# Side-chain swaps in an antibody Fv against a HicA-family toxin

The surface that this antibody Fv covers on its target, a bacterial addiction module toxin of the HicA family, centres on two strands and the turn that joins them. Beside them lies a short loop running between helical segments.

Target sequence: MPTPREHERFCRRDGWERVRGKGKHHKYYRKVMPDGSVKETQISHGNKEYSPGMWRMILKKQLQVTEDYFNKIK

Starting Fv: VH: QVQLVQSGAEVKKPGASVKVSCKASGYTFTSYAMHWVRQAPGQGLEWMGRIVIERNIIKYAPRLQDRVTMTRDTSTSTVYMELSSLRSEDTAVYYCARVDQYGGLAYWGQGTTVTVSS VL: DVVMTQSPLSLPVTLGQPASISCKSSQSLLSSEGNTVLHWFQQRPGQSPRRLIYKVSNRDSGVPDRFSGSGSGTDFTLKISRVEAEDVGVYYCMQSLQLPMTFGQGTRLEIK

Here is the predicted structure of the unmutated complex.
């Protein structure tokens, strides 16, 4: 399972932008898609690997990429 | 609740212009693109264009690009679609529709009927 | 432009029976991120379109589980396991992989 650091590295490499001024205690990244839809993801605190359930939610609902795509970019 | 409330029905003569408004509420207006889609009587859906609100980046359907203008007013959370040089084939219901985070057109306005007749 | 072709264009169905609507695209709808960006909409008589399914198979909130989507690449299907009277309307597929976004011609579902 990836770590928050790997999650953030993926966002930087995949052309996501950090959301300025949102959430004093959390980092947020967003990506604008060709149809103008906006995906957003929240980077968790700490260094521990995500739980499998949390990671499935991040992949499917936030990043909206396959695990293979994430692993290629991270 | 996300709501998209459009301006009322319009009757126009050929050669005129029409400007339809779409007022958004229930979300951060600048965070999502707005699309325009029209439907002629008894016909299917035709995408007209979209505006990325935050950066004012606009893409028009090639068929309409010479006649359509999309604008927004962030102070009133309103997008506008203006169609010029109207023809009878422009008679349609015009919808604004917002994307969500998954793509596609998740929220739709109630539609604005535009009738072009002599 | 990506051409979307639906069949059938007219679909009379007996209440309680299944219905199936085909949508074919002129090119693959698979994005580099691994998503297939094909969506289904329902338009009831006199109403605005309503998104039913996004990205092939994901039902929107409030959409009954009798609706399901499937497919990949260029071939997609919307199924209704048991048609109810409220399902009358026109169904559209749409791609959002690239602009211009394009719709199928629509499939009119009617109770016979």
């Amino acid at each position: 399972m990836p770590t928050p650091r790997e999650h953030e590295r993926f966002c930087r490499r995949d052309g996501w932008e950090r959301v300025r001024g949102k959430g004093k205690h959390h980092k947020y990244y967003r990506k604008v898609m060709p149809d103008g839809s906006v995906k957003e993801t929240q980077i968790s605190h700490g260094n521990k690997e995500y739980s499998p359930g949390m990671w499935r939610m991040i992949l499917k609902k936030q990043l909206q990429v396959t695990e293979d795509y994430f692993n290629k970019i991270k | 609740q996300v709501q998209l409330v459009q301006s009322g029905a319009e009757v126009k003569k050929p050669g005129a212009s029409v400007k339809v408004s779409c007022k958004a509420s229930g979300y951060t207006f600048t965070s999502y693109a707005m699309h325009w889609v029209r439907q002629a009587p008894g016909q299917g859906l035709e995408w007209m264009g979209r505006i990325v609100i935050e950066r004012n980046i606009i893409k028009y359907a090639p068929r309409l690009q010479d006649r359509v203008t999309m604008t927004r007013d962030t102070s009133t959370s309103t997008v506008y679609m203006e169609l010029s040089s109207l023809r009878s084939e422009d008679t349609a219901v015009y919808y604004c529709a917002r994307v969500d985070q998954y793509g596609g057109l998740a929220y739709w306005g109630q539609g604005t009927t535009v009738t072009v007749s002599s | 432009d990506v051409v979307m072709t639906q069949s059938p264009l007219s679909l009379p169905v007996t209440l309680g029976q299944p219905a199936s609507i085909s949508c074919k695209s002129s090119q693959s709808l698979l994005s580099s991120e691994g998503n297939t960006v094909l969506h289904w909409f329902q338009q009831r008589p006199g109403q605005s379109p309503r998104r039913l399914i996004y990205k092939v198979s994901n039902r929107d909130s409030g959409v009954p589980d009798r609706f399901s989507g499937s497919g990949s690449g260029t071939d997609f299907t919307l199924k209704i396991s048991r048609v109810e009277a409220e399902d009358v309307g026109v169904y559209y597929c749409m791609q959002s992989l690239q602009l211009p976004m394009t719709f199928g011609q629509g499939t009119r579902l009617e109770i016979k």

Numbering runs sequentially along each chain, and antibody residues carry the label VH or VL. All structures and effects described here come from computation, not from experiment.

At the outset, VH A33, H35, V99 and G104 gather around target D35, G36 and S37 at the turn. VH E54 and R55 form salt bridges with target R30 and E17, respectively. Both chains meet target Q64, while VL E33 lies against target V65 and Y69 and pairs with target K31 and K39. Each mutant is compared with the parent sequence, meaning the best design up to that point.

## VH A33->G and VL E33->D

Predicted binding is unchanged by this pair. In CDR-H1, glycine trades alanine's packing against target G36 for a hydrogen bond between the backbones. In CDR-L1, the shorter aspartate loses the salt bridges to target K31 and K39 but also escapes the like charge of target D14. Gains and losses may cancel, and neither swap is kept.

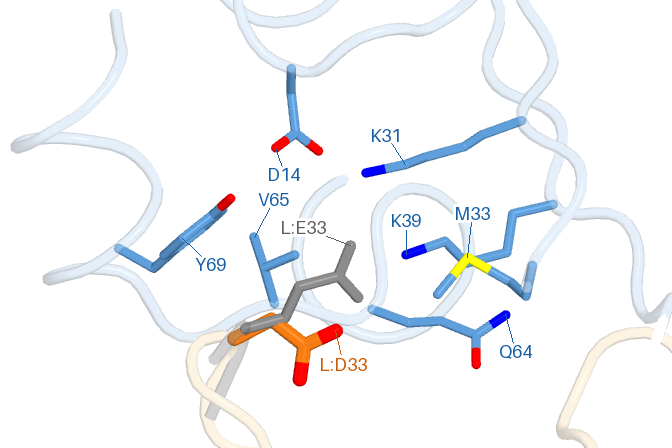
VL E33->D near target D14, K31 and K39, with the old side chain gray, the new one orange and target residues blue. Each close-up shows one of several predicted models, with close polar atoms joined by dashes; the discussion ignores those that don't recur across predictions.

## VH Y32->N and VH E54->D

With these swaps, predicted affinity rises. VH Y32 has no persistent contact with the target, whereas the smaller asparagine brushes target G36 and V38. In CDR-H2, VH D54 preserves the salt bridge to target R30 on a shorter side chain. This mutant alone cannot apportion the credit, and both swaps enter the parent sequence.

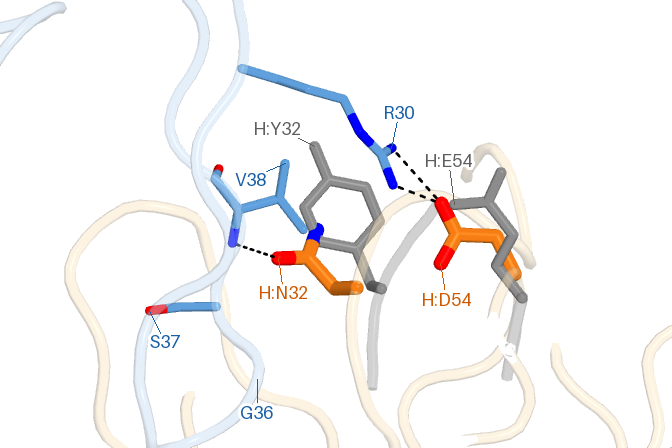
VH Y32->N and E54->D with target R30, G36, S37 and V38.

## VH G103->Y and VL E33->F

This mutant is far less likely to bind, by the model. In the parent sequence, VH G103 of CDR-H3 grazes target D35 and S37, and VL E33 pairs with the target lysines. The mutant cannot be placed reliably, so its contacts are unknown. Crowding at the turn and lost charge pairing are both possible causes. The swaps are dropped.

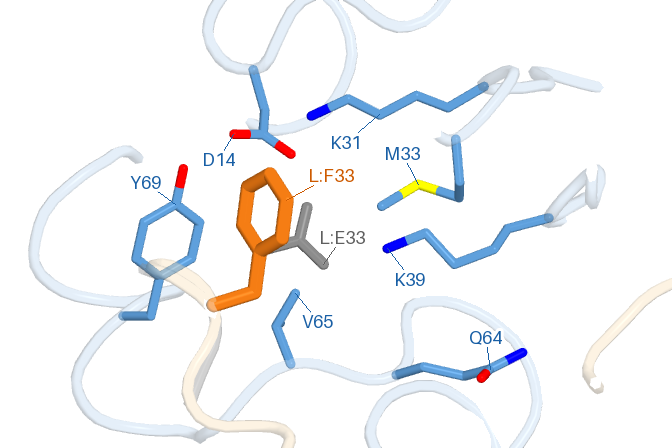
VL E33->F with target K31, M33, K39, V65 and Y69.

## VH N32->M

Methionine leaves predicted affinity about where it was. It retains asparagine's light touch on target V38 and loses the one on target G36. A longer, nonpolar side chain apparently finds nothing more to grip along this strand, and asparagine stays.

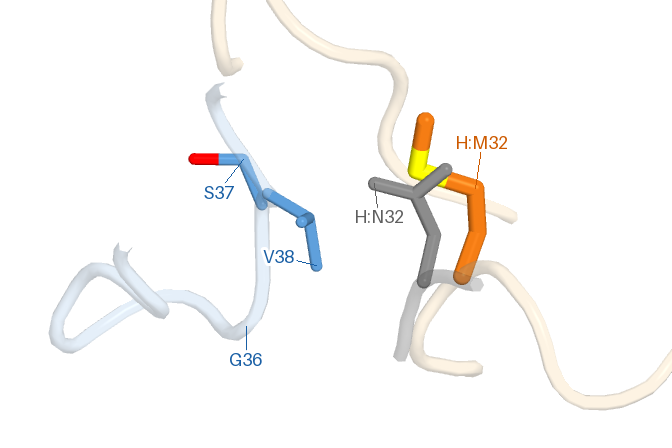
VH N32->M beside target G36, S37 and V38.

## VH N32->Y

Restoring tyrosine is expected to reduce affinity. The light contacts with target G36 and V38 disappear, and the ring makes no lasting ones of its own. Because VH D54 remains, this mutant isolates VH position 32 and shows that asparagine is favored over tyrosine, perhaps because it fits more readily beside the strand. The parent sequence stands.

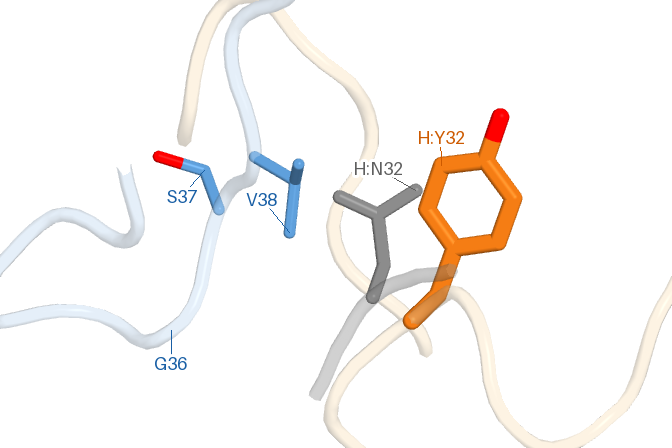
VH N32->Y beside target G36, S37 and V38.

## VH Q101->Y and VL S32->P

Predicted binding holds level. Tyrosine gives up the backbone hydrogen bond from VH Q101 to target Q64 and only skims target V38 and Q64. Proline, like serine, sits at the fringe of target Y69. VH Y102 loses its packing against target Q64 and VL E33 its bridge to target K39, while VL M101 settles against target D35, possibly compensating. Neither swap is adopted.

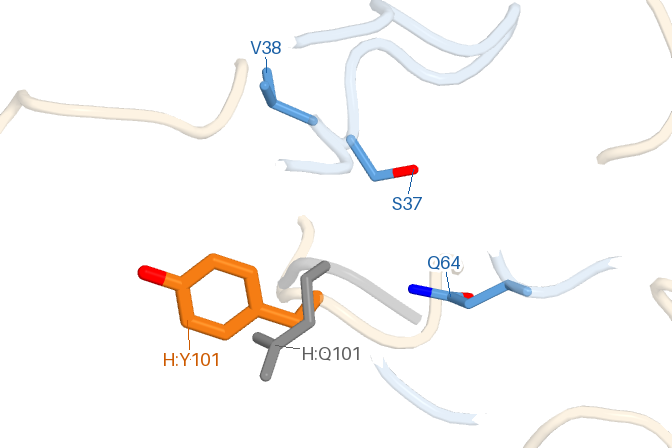
VH Q101->Y with target S37, V38 and Q64.

## VH D100->Y, VL E33->F and VL M101->H

Predicted affinity falls for this combination. VL F33 rests against target M33 and V65 and keeps the backbone bond to target T66, but cannot form salt bridges. VL H101 sits more snugly against target D35, while VH Y100 loses aspartate's faint contacts with target S37 and V38. VH Q101 and Y102 also lose their hold on target Q64. The added packing seems not to repay these losses, and the mutant is set aside.

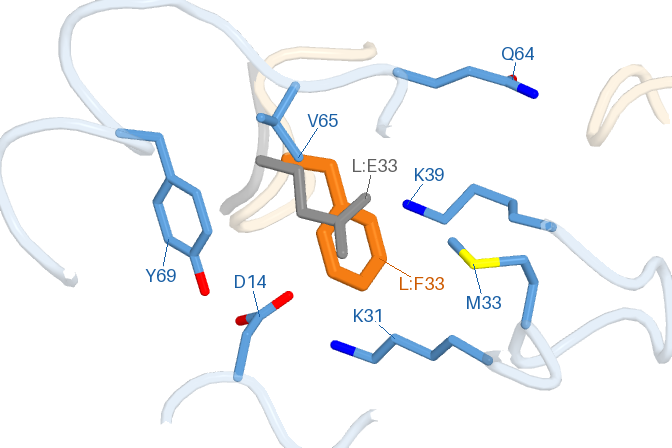
VL E33->F among target K31, M33, K39, Q64 and V65.

## VL E33->V and VL N35->L

These nonpolar swaps make no appreciable difference to predicted binding. Valine keeps the packing against target V65 and Y69 and the backbone bond to target T66, shedding both the salt bridges and the repulsion from target D14. Leucine replaces a hydrogen bond to the target Q64 backbone with packing on that residue. Shape may matter as much as charge in CDR-L1. The parent sequence is retained.

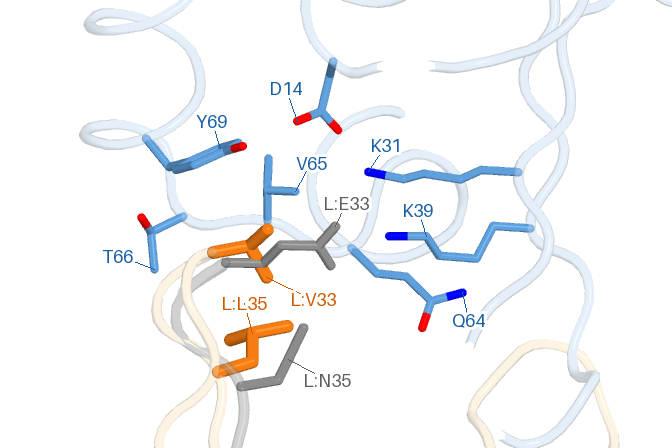
VL E33->V and N35->L with target Q64, V65, T66 and Y69.

## VL S32->K

Lysine here is expected to enhance affinity. Serine scarcely reaches target Y69, whereas lysine lies against this helix residue. Its long run of methylene groups suits an aromatic surface, which plausibly explains a gain that comes despite the loss of the bridge from VL E33 to target K39. VL K32 joins the parent sequence.

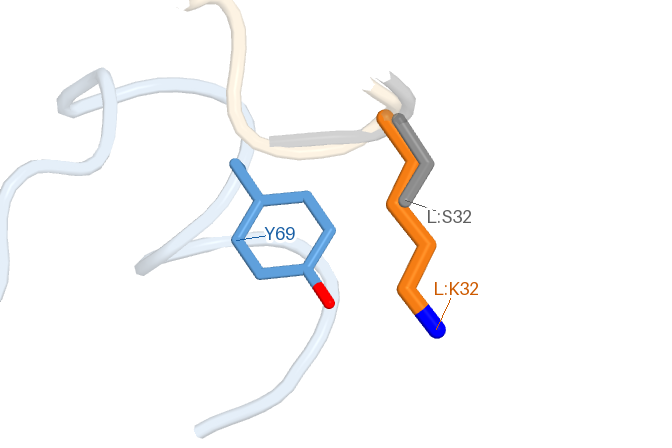
VL S32->K next to target Y69.

## VH V99->D and VL K32->P

Predicted binding is reduced in this mutant. VH V99 nestles against target D35 and S37, and aspartate instead puts a negative charge beside that of target D35. VL P32 contacts target V65, T66 and Y69, but the Fv shifts, losing the salt bridges to target R30 and E17 and the bond from VH Q101 to target Q64. Repulsion at the turn is a reasonable suspect, although it is not isolated. Both swaps are discarded.

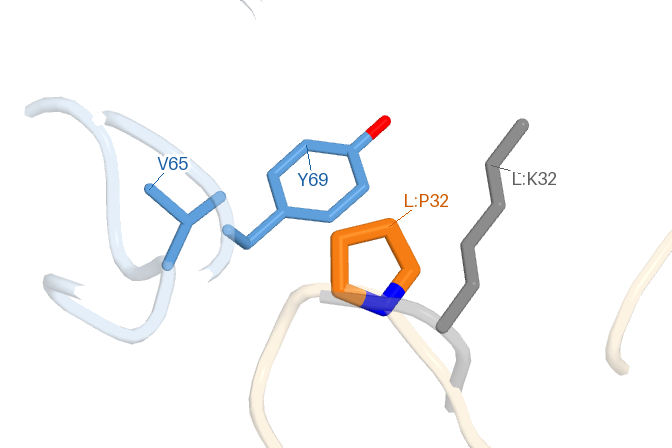
VL K32->P with target V65 and Y69.

## VH A33->G, VH I53->P and VH D100->S

Predicted binding is improved by this trio. VH G33 again bonds backbone to backbone with target G36, probably because removing the methyl group allows a closer approach. VH position 53 has no stable target contact before or after, and VH S100 only grazes target S37.

Nearby, VH N32 gains a hydrogen bond to the target V38 backbone and VH Y102 reaches target K61, while VH G104 loses its bond to target D35. The glycine brought no net gain earlier alongside VL E33->D, so the credit belongs to the set. All three swaps are carried forward.

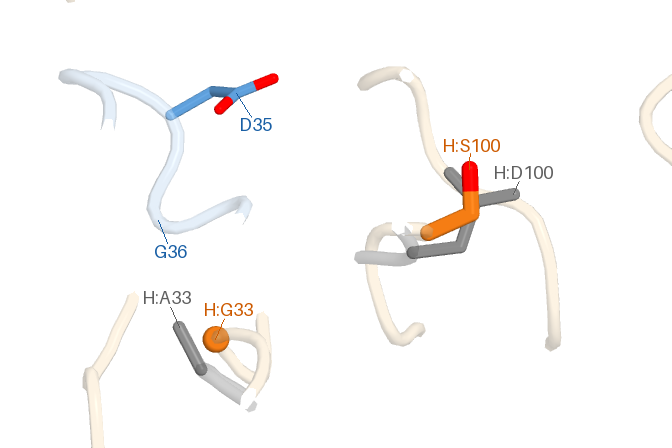
VH A33->G and D100->S with target D35 and G36.

## VH N32->R, VH G103->I and VL S96->L

Predicted affinity falls sharply, and the mutant is rejected. The swaps remove the asparagine that bonds to target V38 and enlarge two small residues bordering target D35. No dependable arrangement of the complex emerges to show new contacts. Both mutants that replace VH G103 fare very poorly, suggesting limited room there, though each carries other swaps.

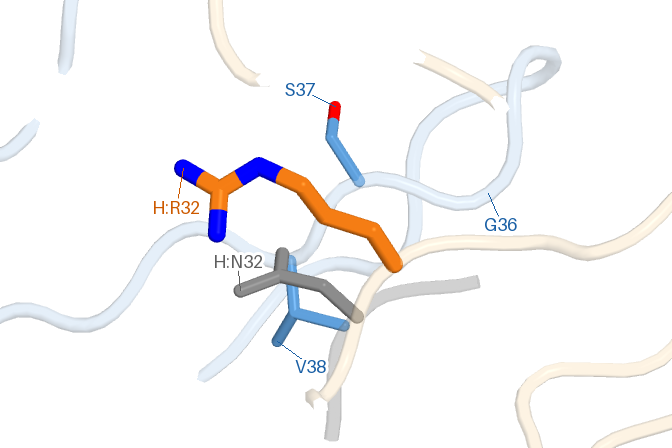
VH N32->R beside target G36, S37 and V38.

## VH V99->T, VH Q101->Y and VH Y102->N

By the model, this CDR-H3 mutant is less likely to bind. Threonine stays against the turn, meeting target D35 and S37 where valine meets G36 and S37. VH Y101 keeps the backbone bond to target Q64. The clearest loss is at VH position 102, where asparagine cannot reproduce the ring's packing against target K61 and Q64, and this may account for the decline. None of the swaps is kept.

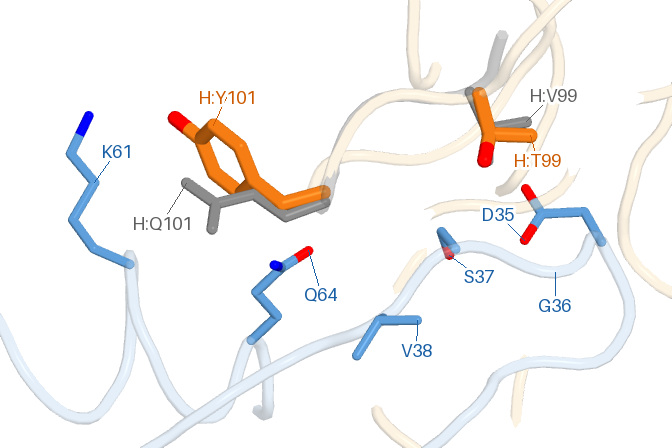
VH V99->T and Q101->Y with target D35, S37, K61 and Q64.

## VH R55->S, VH V99->I and VL E33->D

Together these swaps are expected to reduce affinity. Serine forfeits the salt bridge to target E17, aspartate forfeits the one to target K31, and VL K32 slips off target Y69. Isoleucine still lies against the turn, at target D35 and S37. Lost charge pairing offers an explanation, although the extra bulk at VH position 99 could contribute. The parent sequence remains in place.

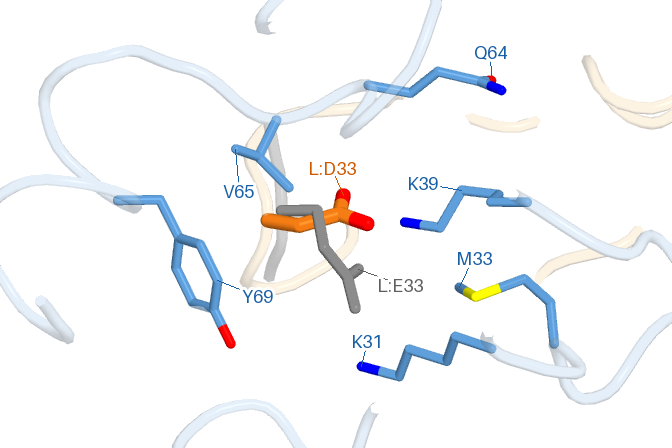
VL E33->D with target K31, K39, V65 and Y69.

## VH N32->D and VH R50->Q

Predicted affinity is essentially steady. Aspartate, lacking asparagine's amide donor, loses the hydrogen bond to the target V38 backbone. Glutamine, however, bonds to the backbone of target D35, where arginine only skirts the turn, and VH G104 regains its bond to the same residue. The exchange appears even and is not carried forward.

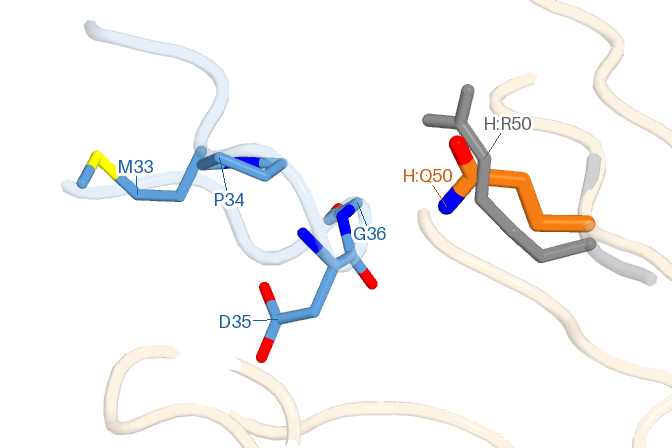
VH R50->Q with target M33, P34, D35 and G36.

## VH Q101->R

This mutant is about as likely to bind as the parent sequence, by the model. Arginine preserves the hydrogen bond to target Q64, and VH R50 gains packing against target G36. The bond uses the antibody's backbone, which probably explains why another side chain can serve. Glutamine is retained.

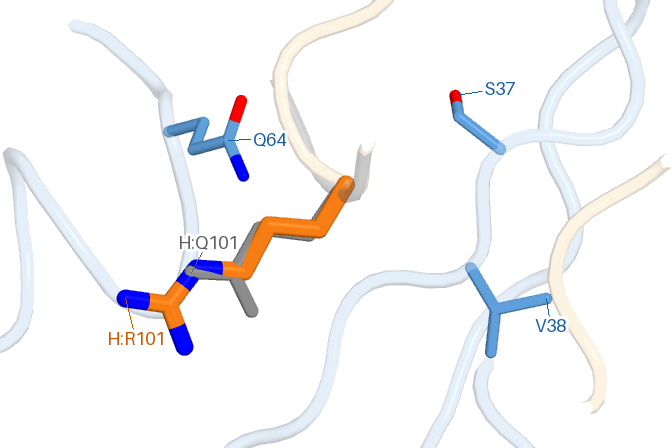
VH Q101->R near target S37, V38 and Q64.

## VH V99->A and VH S100->F

Here predicted affinity drops. Alanine still meets the turn, and phenylalanine touches target S37 as lightly as serine does. The larger changes lie further along CDR-H3: VH Q101 loses its bond to target Q64, and VH Y102 leaves target K61 and Q64 for target M33 and P34. The pair seems to redirect the loop unfavorably and is not kept.

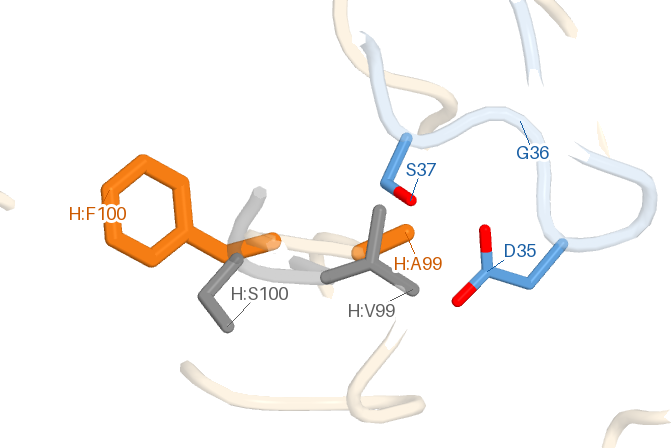
VH V99->A and S100->F with target D35, G36 and S37.

## VH G104->R

Predicted binding is unchanged with arginine. Glycine lightly contacts target D35, whereas arginine finds no consistent partner. Contacts with target K61, Q64 and Y69 loosen as VH R50, V52 and V99 add packing at the turn. These rearrangements do not clearly explain the neutral result, and glycine stays.

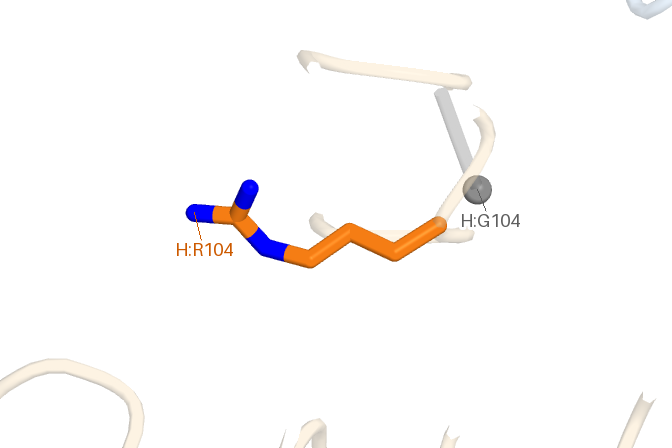
VH G104->R, with no target residue near enough to be drawn.

## The resulting Fv

The best design carries VH Y32->N, A33->G, I53->P, E54->D and D100->S, together with VL S32->K. Its predicted binding is greatly improved over the starting Fv, and its interface is modelled with confidence.

Final Fv: VH: QVQLVQSGAEVKKPGASVKVSCKASGYTFTSNGMHWVRQAPGQGLEWMGRIVPDRNIIKYAPRLQDRVTMTRDTSTSTVYMELSSLRSEDTAVYYCARVSQYGGLAYWGQGTTVTVSS VL: DVVMTQSPLSLPVTLGQPASISCKSSQSLLSKEGNTVLHWFQQRPGQSPRRLIYKVSNRDSGVPDRFSGSGSGTDFTLKISRVEAEDVGVYYCMQSLQLPMTFGQGTRLEIK

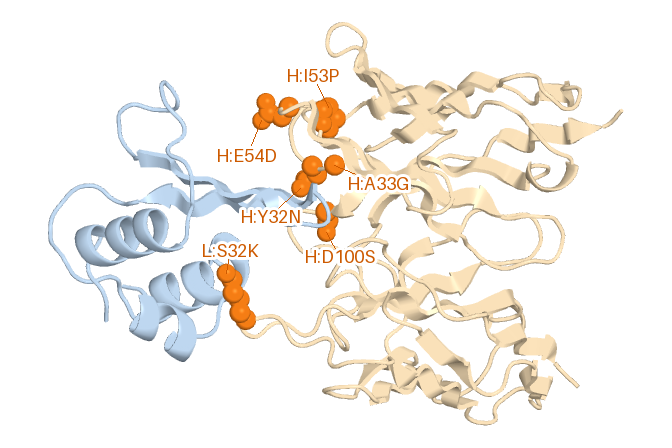
The whole final complex, with the target pale blue, the Fv pale orange and side chains that differ from the start as orange spheres.

## What this target wants from a binder

At the target's turn and adjoining strand, from D35 to V38, the predictions favor a close approach with hydrogen bonds to the target backbone. VH N32, G33 and H35 supply these, and VH V99 adds compact nonpolar packing. Every mutant that replaces this valine lowers predicted affinity, though none changes it alone.

Along the target's K61 to Y69 stretch, the model favors broad side-chain contact: an aromatic ring at VH position 102 against target K61 and Q64, and lysine at VL position 32 against target Y69. Target Q64 also takes hydrogen bonds from VL N35, VL K55 and the backbone of VH position 101, whose side chain can vary.

Complementary charges complete the predicted interface, with VH D54 facing target R30, VH R55 facing target E17 and VL E33 facing target K31. The last is negotiable, since valine is tolerated there alongside VL L35.

The predictions argue against tyrosine at VH position 32. With less certainty, because the swaps come in groups, they also disfavor bulk at VH position 103, aromatic rings at VH position 100 or VL position 33, a negative charge beside target D35, and shortened side chains that give up the contacts of VH Y102 or R55.